Client: The target is tubulin-specific chaperone A from Araneoidea: MVYCCKIDEITRITKEVYYYEKEVVREKQRLEKLKNEGKDEYVLKNQEEVIRESARMVPYCMNELQAAYTELKALLESESNLSETEEYQTSTTILKDAGALLAQ

The starting nanobody, numbered sequentially, is: EVQLVESGGGVVQPGGSLRLSCAASGFTFSNSIVYWYRQAAGIERELIARIHRGGFTFYVDSVKGRFTISRDNSENTMYLQMNSLRAEDTGLYYCAAFDFDMDDPDGAEYWGQGTLVTVSS

Modelled complex:
Amino acid sequence: MVYCCKIDEITRITKEVYYYEKEVVREKQRLEKLKNEGKDEYVLKNQEEVIRESARMVPYCMNELQAAYTELKALLESESNLSETEEYQTSTTILKDAGALLAQ
Amino acid sequence: EVQLVESGGGVVQPGGSLRLSCAASGFTFSNSIVYWYRQAAGIERELIARIHRGGFTFYVDSVKGRFTISRDNSENTMYLQMNSLRAEDTGLYYCAAFDFDMDDPDGAEYWGQGTLVTVSS
């Protein structure tokens, strides 16, 4: 069913967004730890690059999520006569959660 | 059973090249982030490159322009092409993957056993 593929996609992208958001926080904490340990400039610059690249992945994944959200939303609107099916109801829940994440 | 198996390590002279492979099984490789780490003697393991689900790549400064990470989802294999090798590139190279499995809400991280690269003059 078209819903199943899109549900899986949105679920996966949502996990990716949380992963990269958590990575940014964790790697910023790691940078402060390295500074406190007196690590040399090369080590600190390398860690700053890790943070910067992880932070870039958040908007990348959010753009993918927006596209998948828009597609699933359009699908549900075109098939409103199926509103009683389990897949339709699951899709509306997924859209609600993805929409909340996109609105941050 | 999840497995990541590295291969392609060896001894090479400075300025030389090696291509590392990482063969994956037991998870949905195409949906994963895949990484190369290296560990030199007496140093903590460091991330050097990663490649994301869509082919988007990341490299640390010390390997940019010299190393190329790539993936072949049809073969469930990731590669690291290493050119212009230097003595400081010597170390144990690990393949790692992060799987966004739908059944595990936090995802799962897997590690290989490593393949040794020695760059000696």

Consultant: All structures and binding changes here are computed predictions rather than measurements.

Client: Binder F98, in CDR3, rests against target Y19. Could you tell me whether F98Y improves affinity?

Consultant: No, predicted affinity is steady. Tyrosine also rests on Y19, and its hydroxyl seems to add nothing. The starting design remains the parent, which only a better mutant replaces.

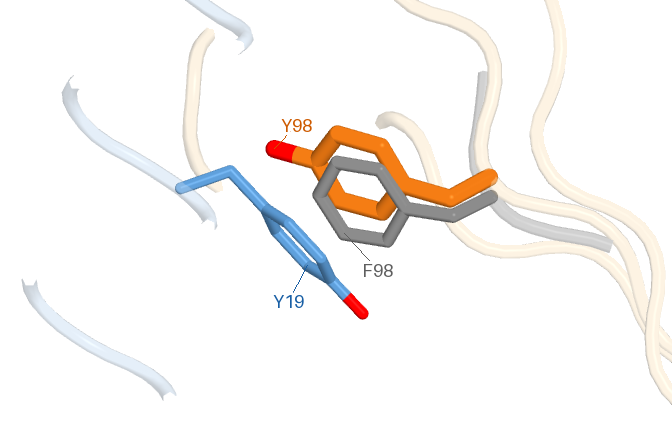
F98Y beside target Y19, with the old side chain gray, the new one orange and the target's residue blue. These views use one predicted model apiece and draw its polar contacts as dashes; only those that persist from model to model count as bonds in the text.

Client: Binder R53, in CDR2, forms salt bridges with target E16 and E64. Does R53K make a weaker binder?

Consultant: Not weaker, just equivalent in the prediction. Lysine keeps both bridges and stays near the like charge of target R12, so either positive side chain appears to serve.

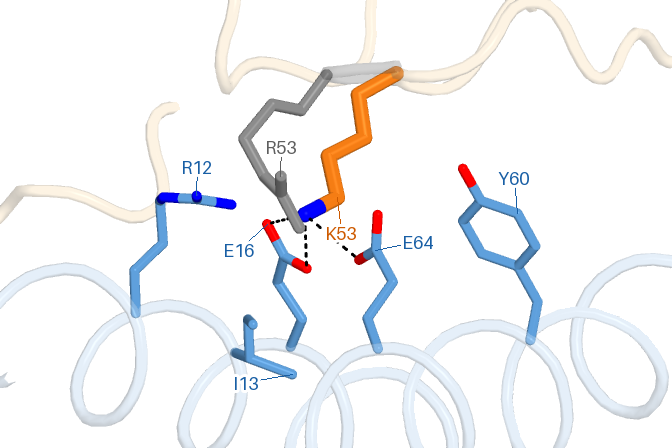
R53K with target R12, E16 and E64.

Client: Does F98W, enlarging the binder ring that meets target Y19, impair binding?

Consultant: No, modelled binding is left intact. Tryptophan touches Y19 and finds no further partner, which may be why the extra surface brings no gain.

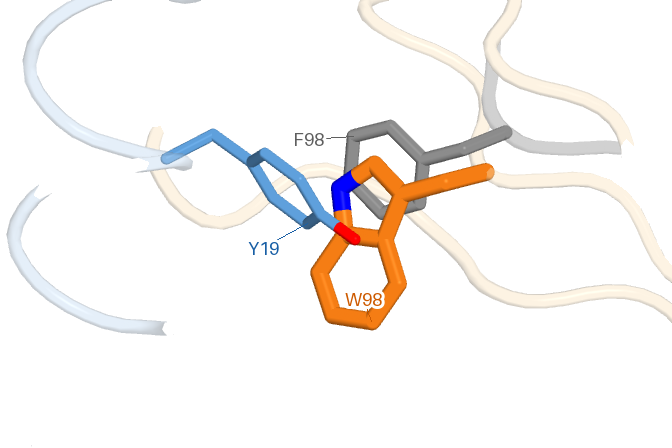
F98W beside target Y19.

Client: Binder R50, in CDR2, makes a salt bridge with target E23. What is the impact of R50T on binding strength?

Consultant: Computed binding strength is unaffected. Threonine has no lasting contact with the target, suggesting that the bridge is dispensable.

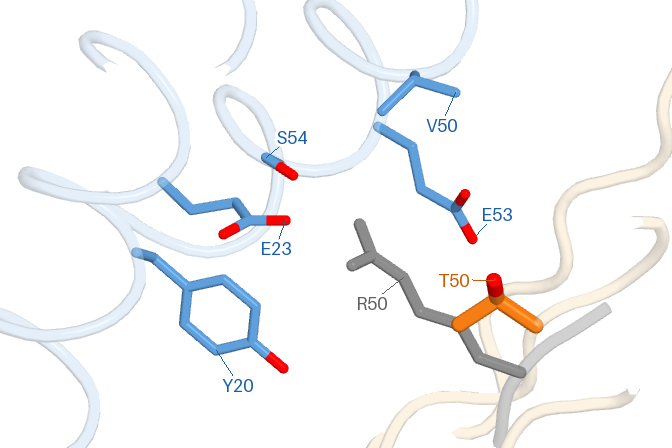
R50T with target Y20, E23 and E53.

Client: Does R50E, reversing the charge that pairs with target E23, render the binder less effective?

Consultant: No, it is predicted to be equally effective. Glutamate makes no steady contact, and perhaps stays far enough from E23 to escape repulsion.

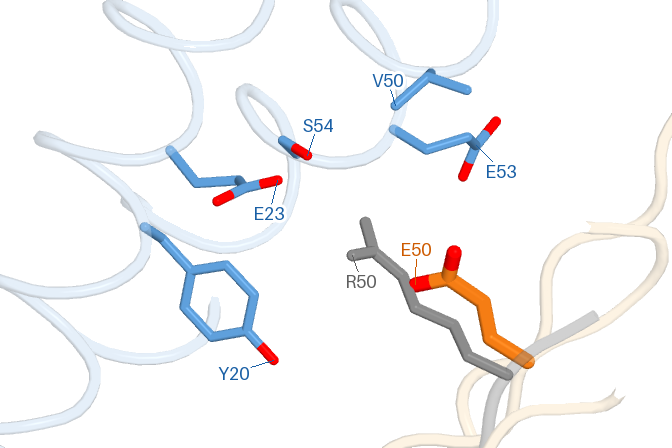
R50E with target Y20, E23 and E53.

Client: Binder F100, in CDR3, lies against target K15, E16 and Y19. What does F100W do to affinity?

Consultant: Nothing meaningful; expected affinity holds steady. Tryptophan keeps those neighbors and reaches target R12, so wider coverage alone seems insufficient.

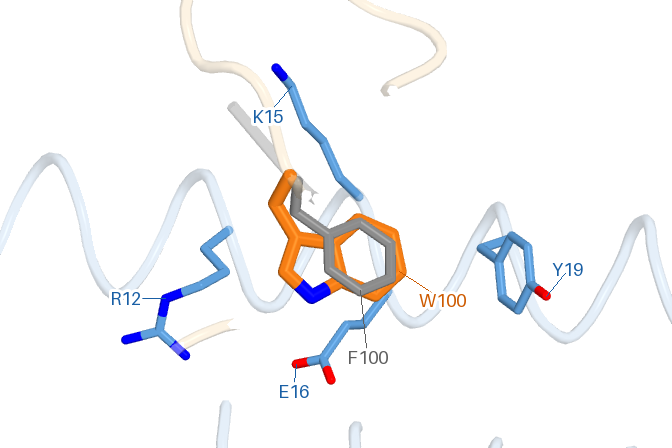
F100W among target R12, K15, E16 and Y19.

Client: Binder D103, in CDR3, only grazes target K15. Does D103P improve affinity?

Consultant: No, computed affinity is steady. Proline is just as peripheral, which probably explains the tolerance, although binder D101 loses its backbone hydrogen bond to K15.

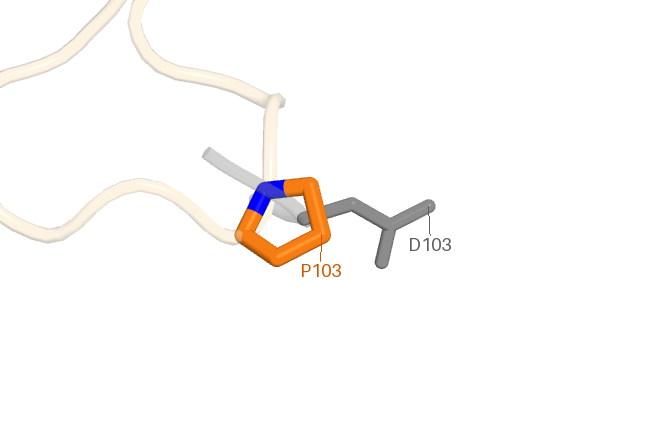
D103P, with no target residue close enough to show.

Client: Binder F58, in CDR2, covers target E49, V50 and E53. Is the F58L mutant a weaker binder?

Consultant: Not weaker, just equivalent, as modelled. Of those partners leucine keeps only E53, so the ring's broader reach appears to contribute little.

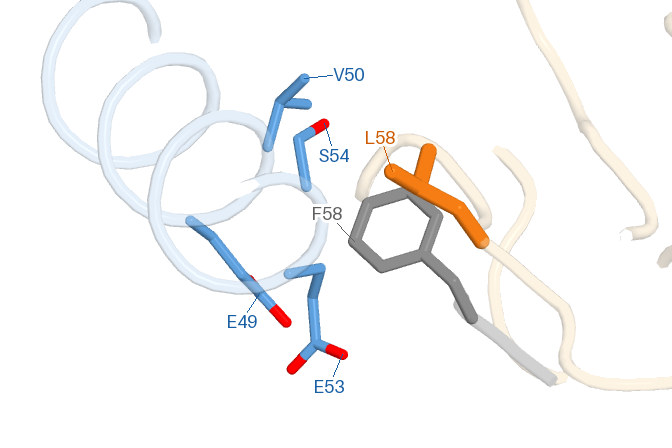
F58L with target E49, V50 and E53.

Client: Binder N31, in CDR1, touches target R12. Does N31D impair binding?

Consultant: No, predicted binding is left intact. Aspartate keeps the contact and adds a salt bridge to R12. The cost of drawing both charges away from water may cancel their attraction.

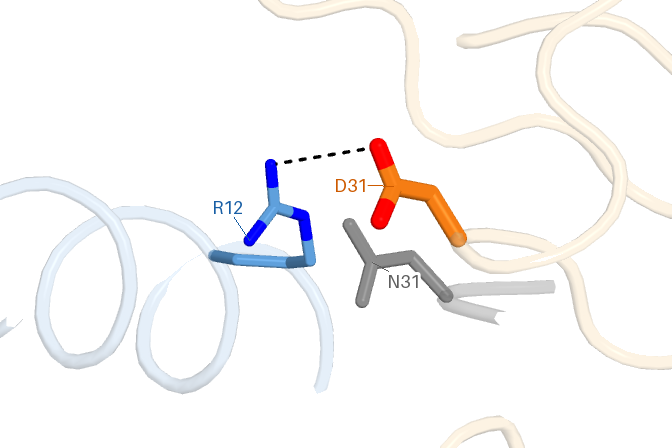
N31D beside target R12.

Client: Binder F56, in CDR2, sits against target M57. How does F56I affect binding strength?

Consultant: Predicted binding strength increases, and this mutant becomes the parent. Isoleucine leans on target Y60 instead. In the binder's framework, L47 now meets target V50 and D61 forms a salt bridge with target K45. The smaller, branched side chain may let the surfaces settle together better.

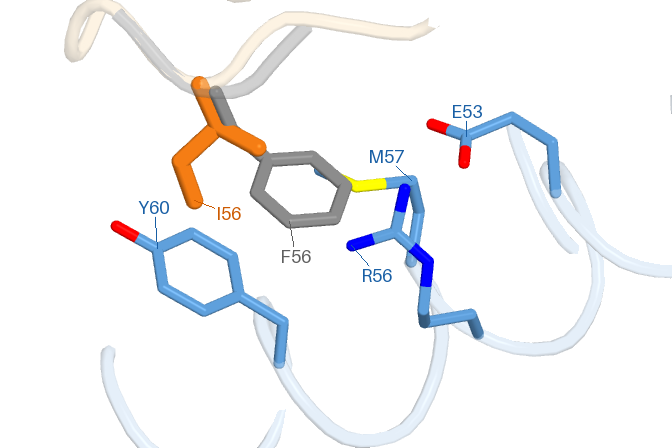
F56I with target R56, M57 and Y60.

Client: Binder I33, in CDR1, contacts target Y19 and Y20. Does I33T render this parent less effective?

Consultant: No, it is computed to be equally effective. Threonine only brushes target E16 and Y20. Binder H52 loses its hold on Y20 but gains a hydrogen bond to E16, which may compensate.

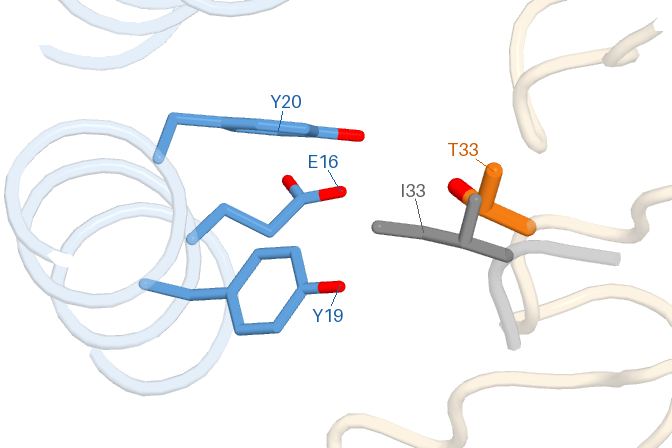
I33T with target E16, Y19 and Y20.

Client: What does I33Y, at that same position by target Y19 and Y20, do to affinity?

Consultant: It lowers predicted affinity. Tyrosine touches target E16 and Y20 and hydrogen-bonds to E16, while binder H52 loses contact with both. The threonine mutant also separates H52 from Y20 without penalty, so the ring's bulk is the likelier problem.

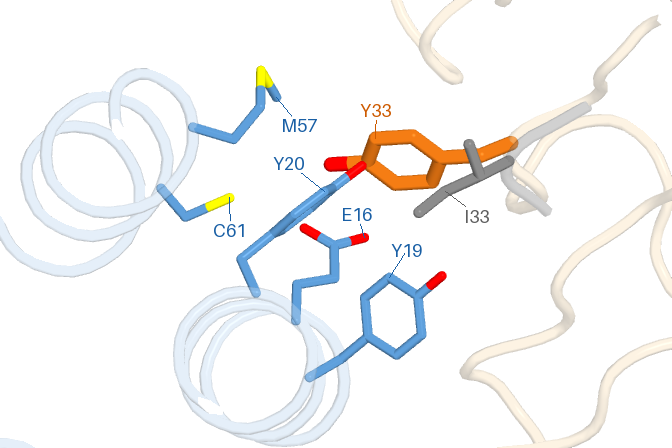
I33Y with target E16, Y19 and Y20.

Client: Could you tell me whether R50F, replacing the binder arginine paired with target E23, improves affinity?

Consultant: No, modelled affinity drops. No reliable bound arrangement emerges, so there are no contacts to explain it. Since threonine and glutamate are tolerated, I suspect the rigid ring more than the missing bridge.

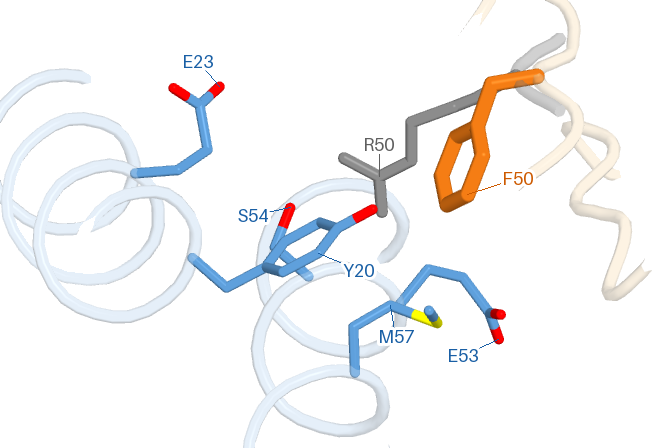
R50F with target Y20, E23 and M57.

Client: Binder H52, in CDR2, nestles among target E16, Y20, M57 and Y60, hydrogen-bonding to Y20. Does H52M make a weaker binder?

Consultant: Yes, a weaker binder is predicted, and its placement on the target is uncertain. Methionine may lack the compact shape and polar ring that suit this partly polar site.

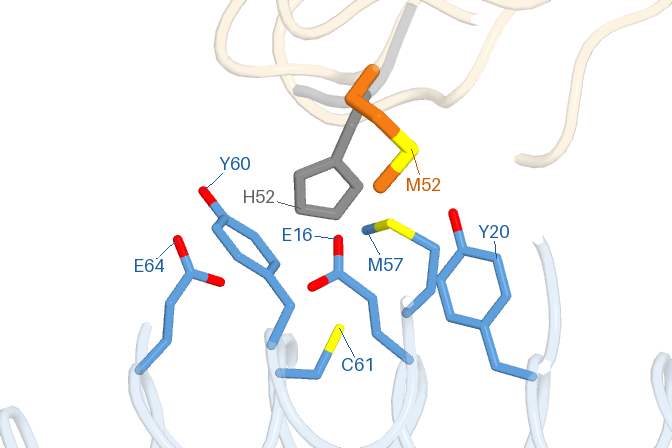
H52M among target E16, Y20, M57 and Y60.

Client: Does R50Y, another substitution at the binder's bridge to target E23, impair binding?

Consultant: Yes, computed binding is impaired. The complex is too uncertain for its contacts to be read, but the result matches phenylalanine and suggests that aromatic rings fit poorly here.

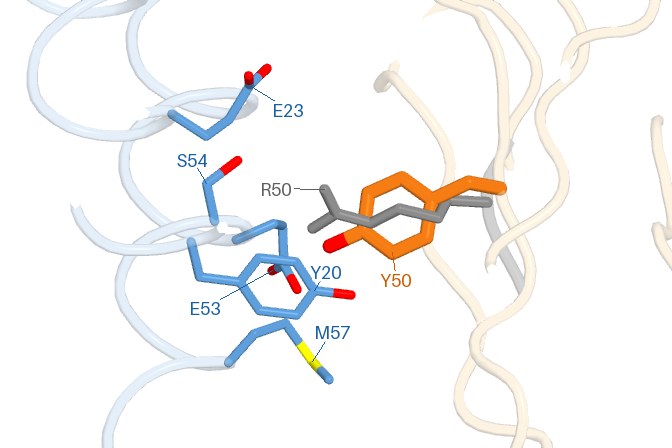
R50Y with target Y20, E23 and M57.

Client: Binder Y35, in CDR1, hydrogen-bonds to target Y19. What is the impact of Y35H?

Consultant: Expected binding strength is unaffected. The shorter histidine scarcely reaches Y19, so that hydrogen bond seems optional in this parent.

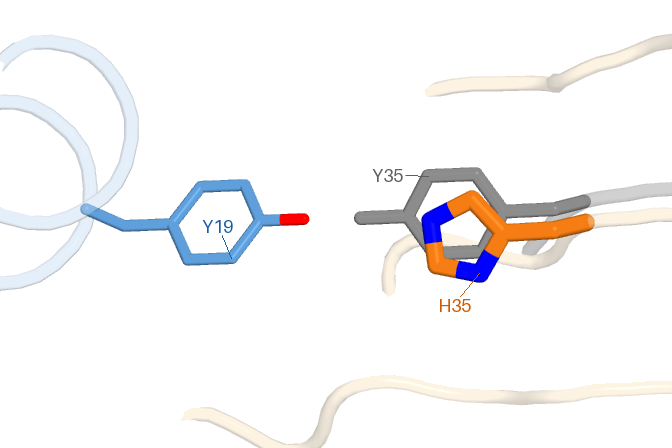
Y35H beside target Y19.

Client: Does F98M, removing the binder ring that rests on target Y19, render it less effective?

Consultant: No, it is predicted to be more effective, and F98M joins F56I in the parent. Methionine still meets Y19. Binder F100 gains a backbone hydrogen bond to target K15, while binder D101 trades its own for a salt bridge with target R12. A flexible chain may let CDR3 settle in a way that none of the three aromatic residues allows.

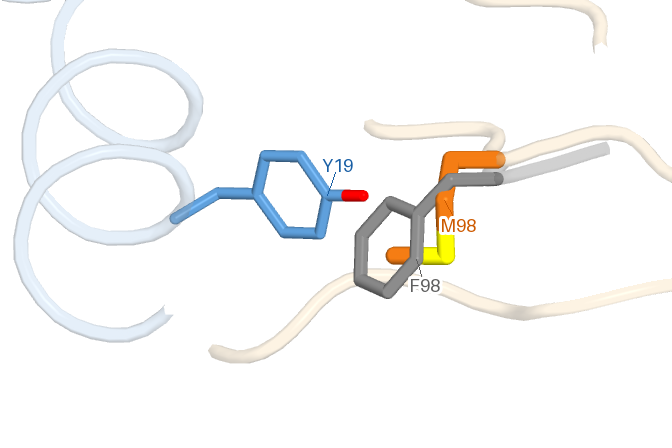
F98M beside target Y19.

Client: In this parent, binder R50 bridges to target E23 and E53 and hydrogen-bonds to target S54. What does R50T do to affinity now?

Consultant: Nothing meaningful; modelled affinity holds steady. Threonine again has no stable partner, so even this richer polar network seems to bring little net benefit. The parent keeps arginine.

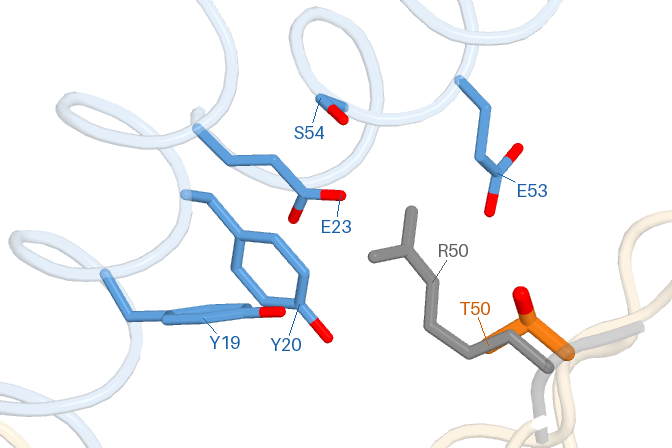
R50T with target E23, E53 and S54.

Client: Binder F100 now touches target R12, K15, E16 and Y19, with a backbone hydrogen bond to K15. Does F100P improve affinity?

Consultant: Yes, predicted affinity improves greatly, and the substitution is kept. Proline retains just the R12 contact and the bond to K15. Binder Y35 now lies against target Y19 and E23, moving its hydrogen bond to E23. Proline restricts the backbone, so it may steady the loop while freeing room that phenylalanine or tryptophan would fill.

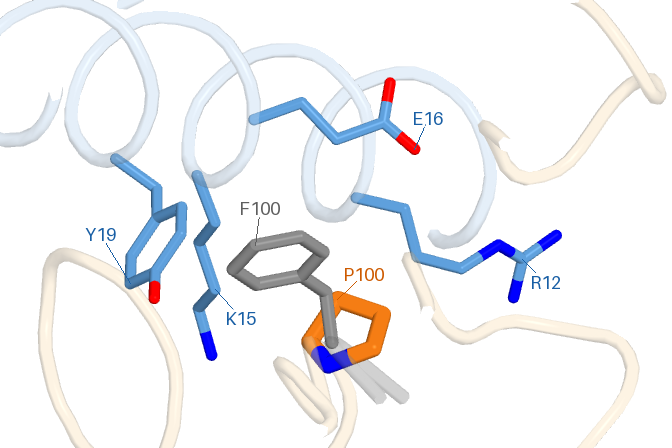
F100P among target R12, K15, E16 and Y19.

Client: Which design is best overall?

Consultant: The one carrying F56I, F98M and F100P, predicted to bind far better than the start, with a confidently modelled interface: EVQLVESGGGVVQPGGSLRLSCAASGFTFSNSIVYWYRQAAGIERELIARIHRGGITFYVDSVKGRFTISRDNSENTMYLQMNSLRAEDTGLYYCAAMDPDMDDPDGAEYWGQGTLVTVSS

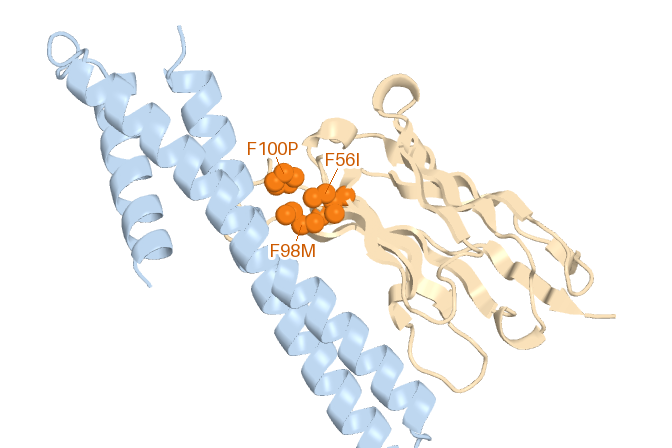
The whole final complex, with the target pale blue, the binder pale orange and the side chains that differ from the start as orange spheres.

Client: What does this target want from a binder?

Consultant: The predictions favor a close fit around the target's helical Y19 and Y20 and their charged neighbors. In the binder, that means a branched aliphatic residue at 56 against target Y60, flexible methionine at 98 against target E16 and Y19, and proline at 100, with the CDR3 backbone hydrogen-bonding to target K15. They also favor keeping histidine at 52 and a modestly sized residue at 33, both by target Y20. Either arginine or lysine at binder 53 pairs with target E16 and E64.

The substitutions to avoid are phenylalanine or tyrosine at 50, tyrosine at 33 and methionine at 52. Larger rings at 98 or 100 and an added salt bridge at 31 bring no predicted gain, so shape and loop conformation appear to matter more than extra contacts.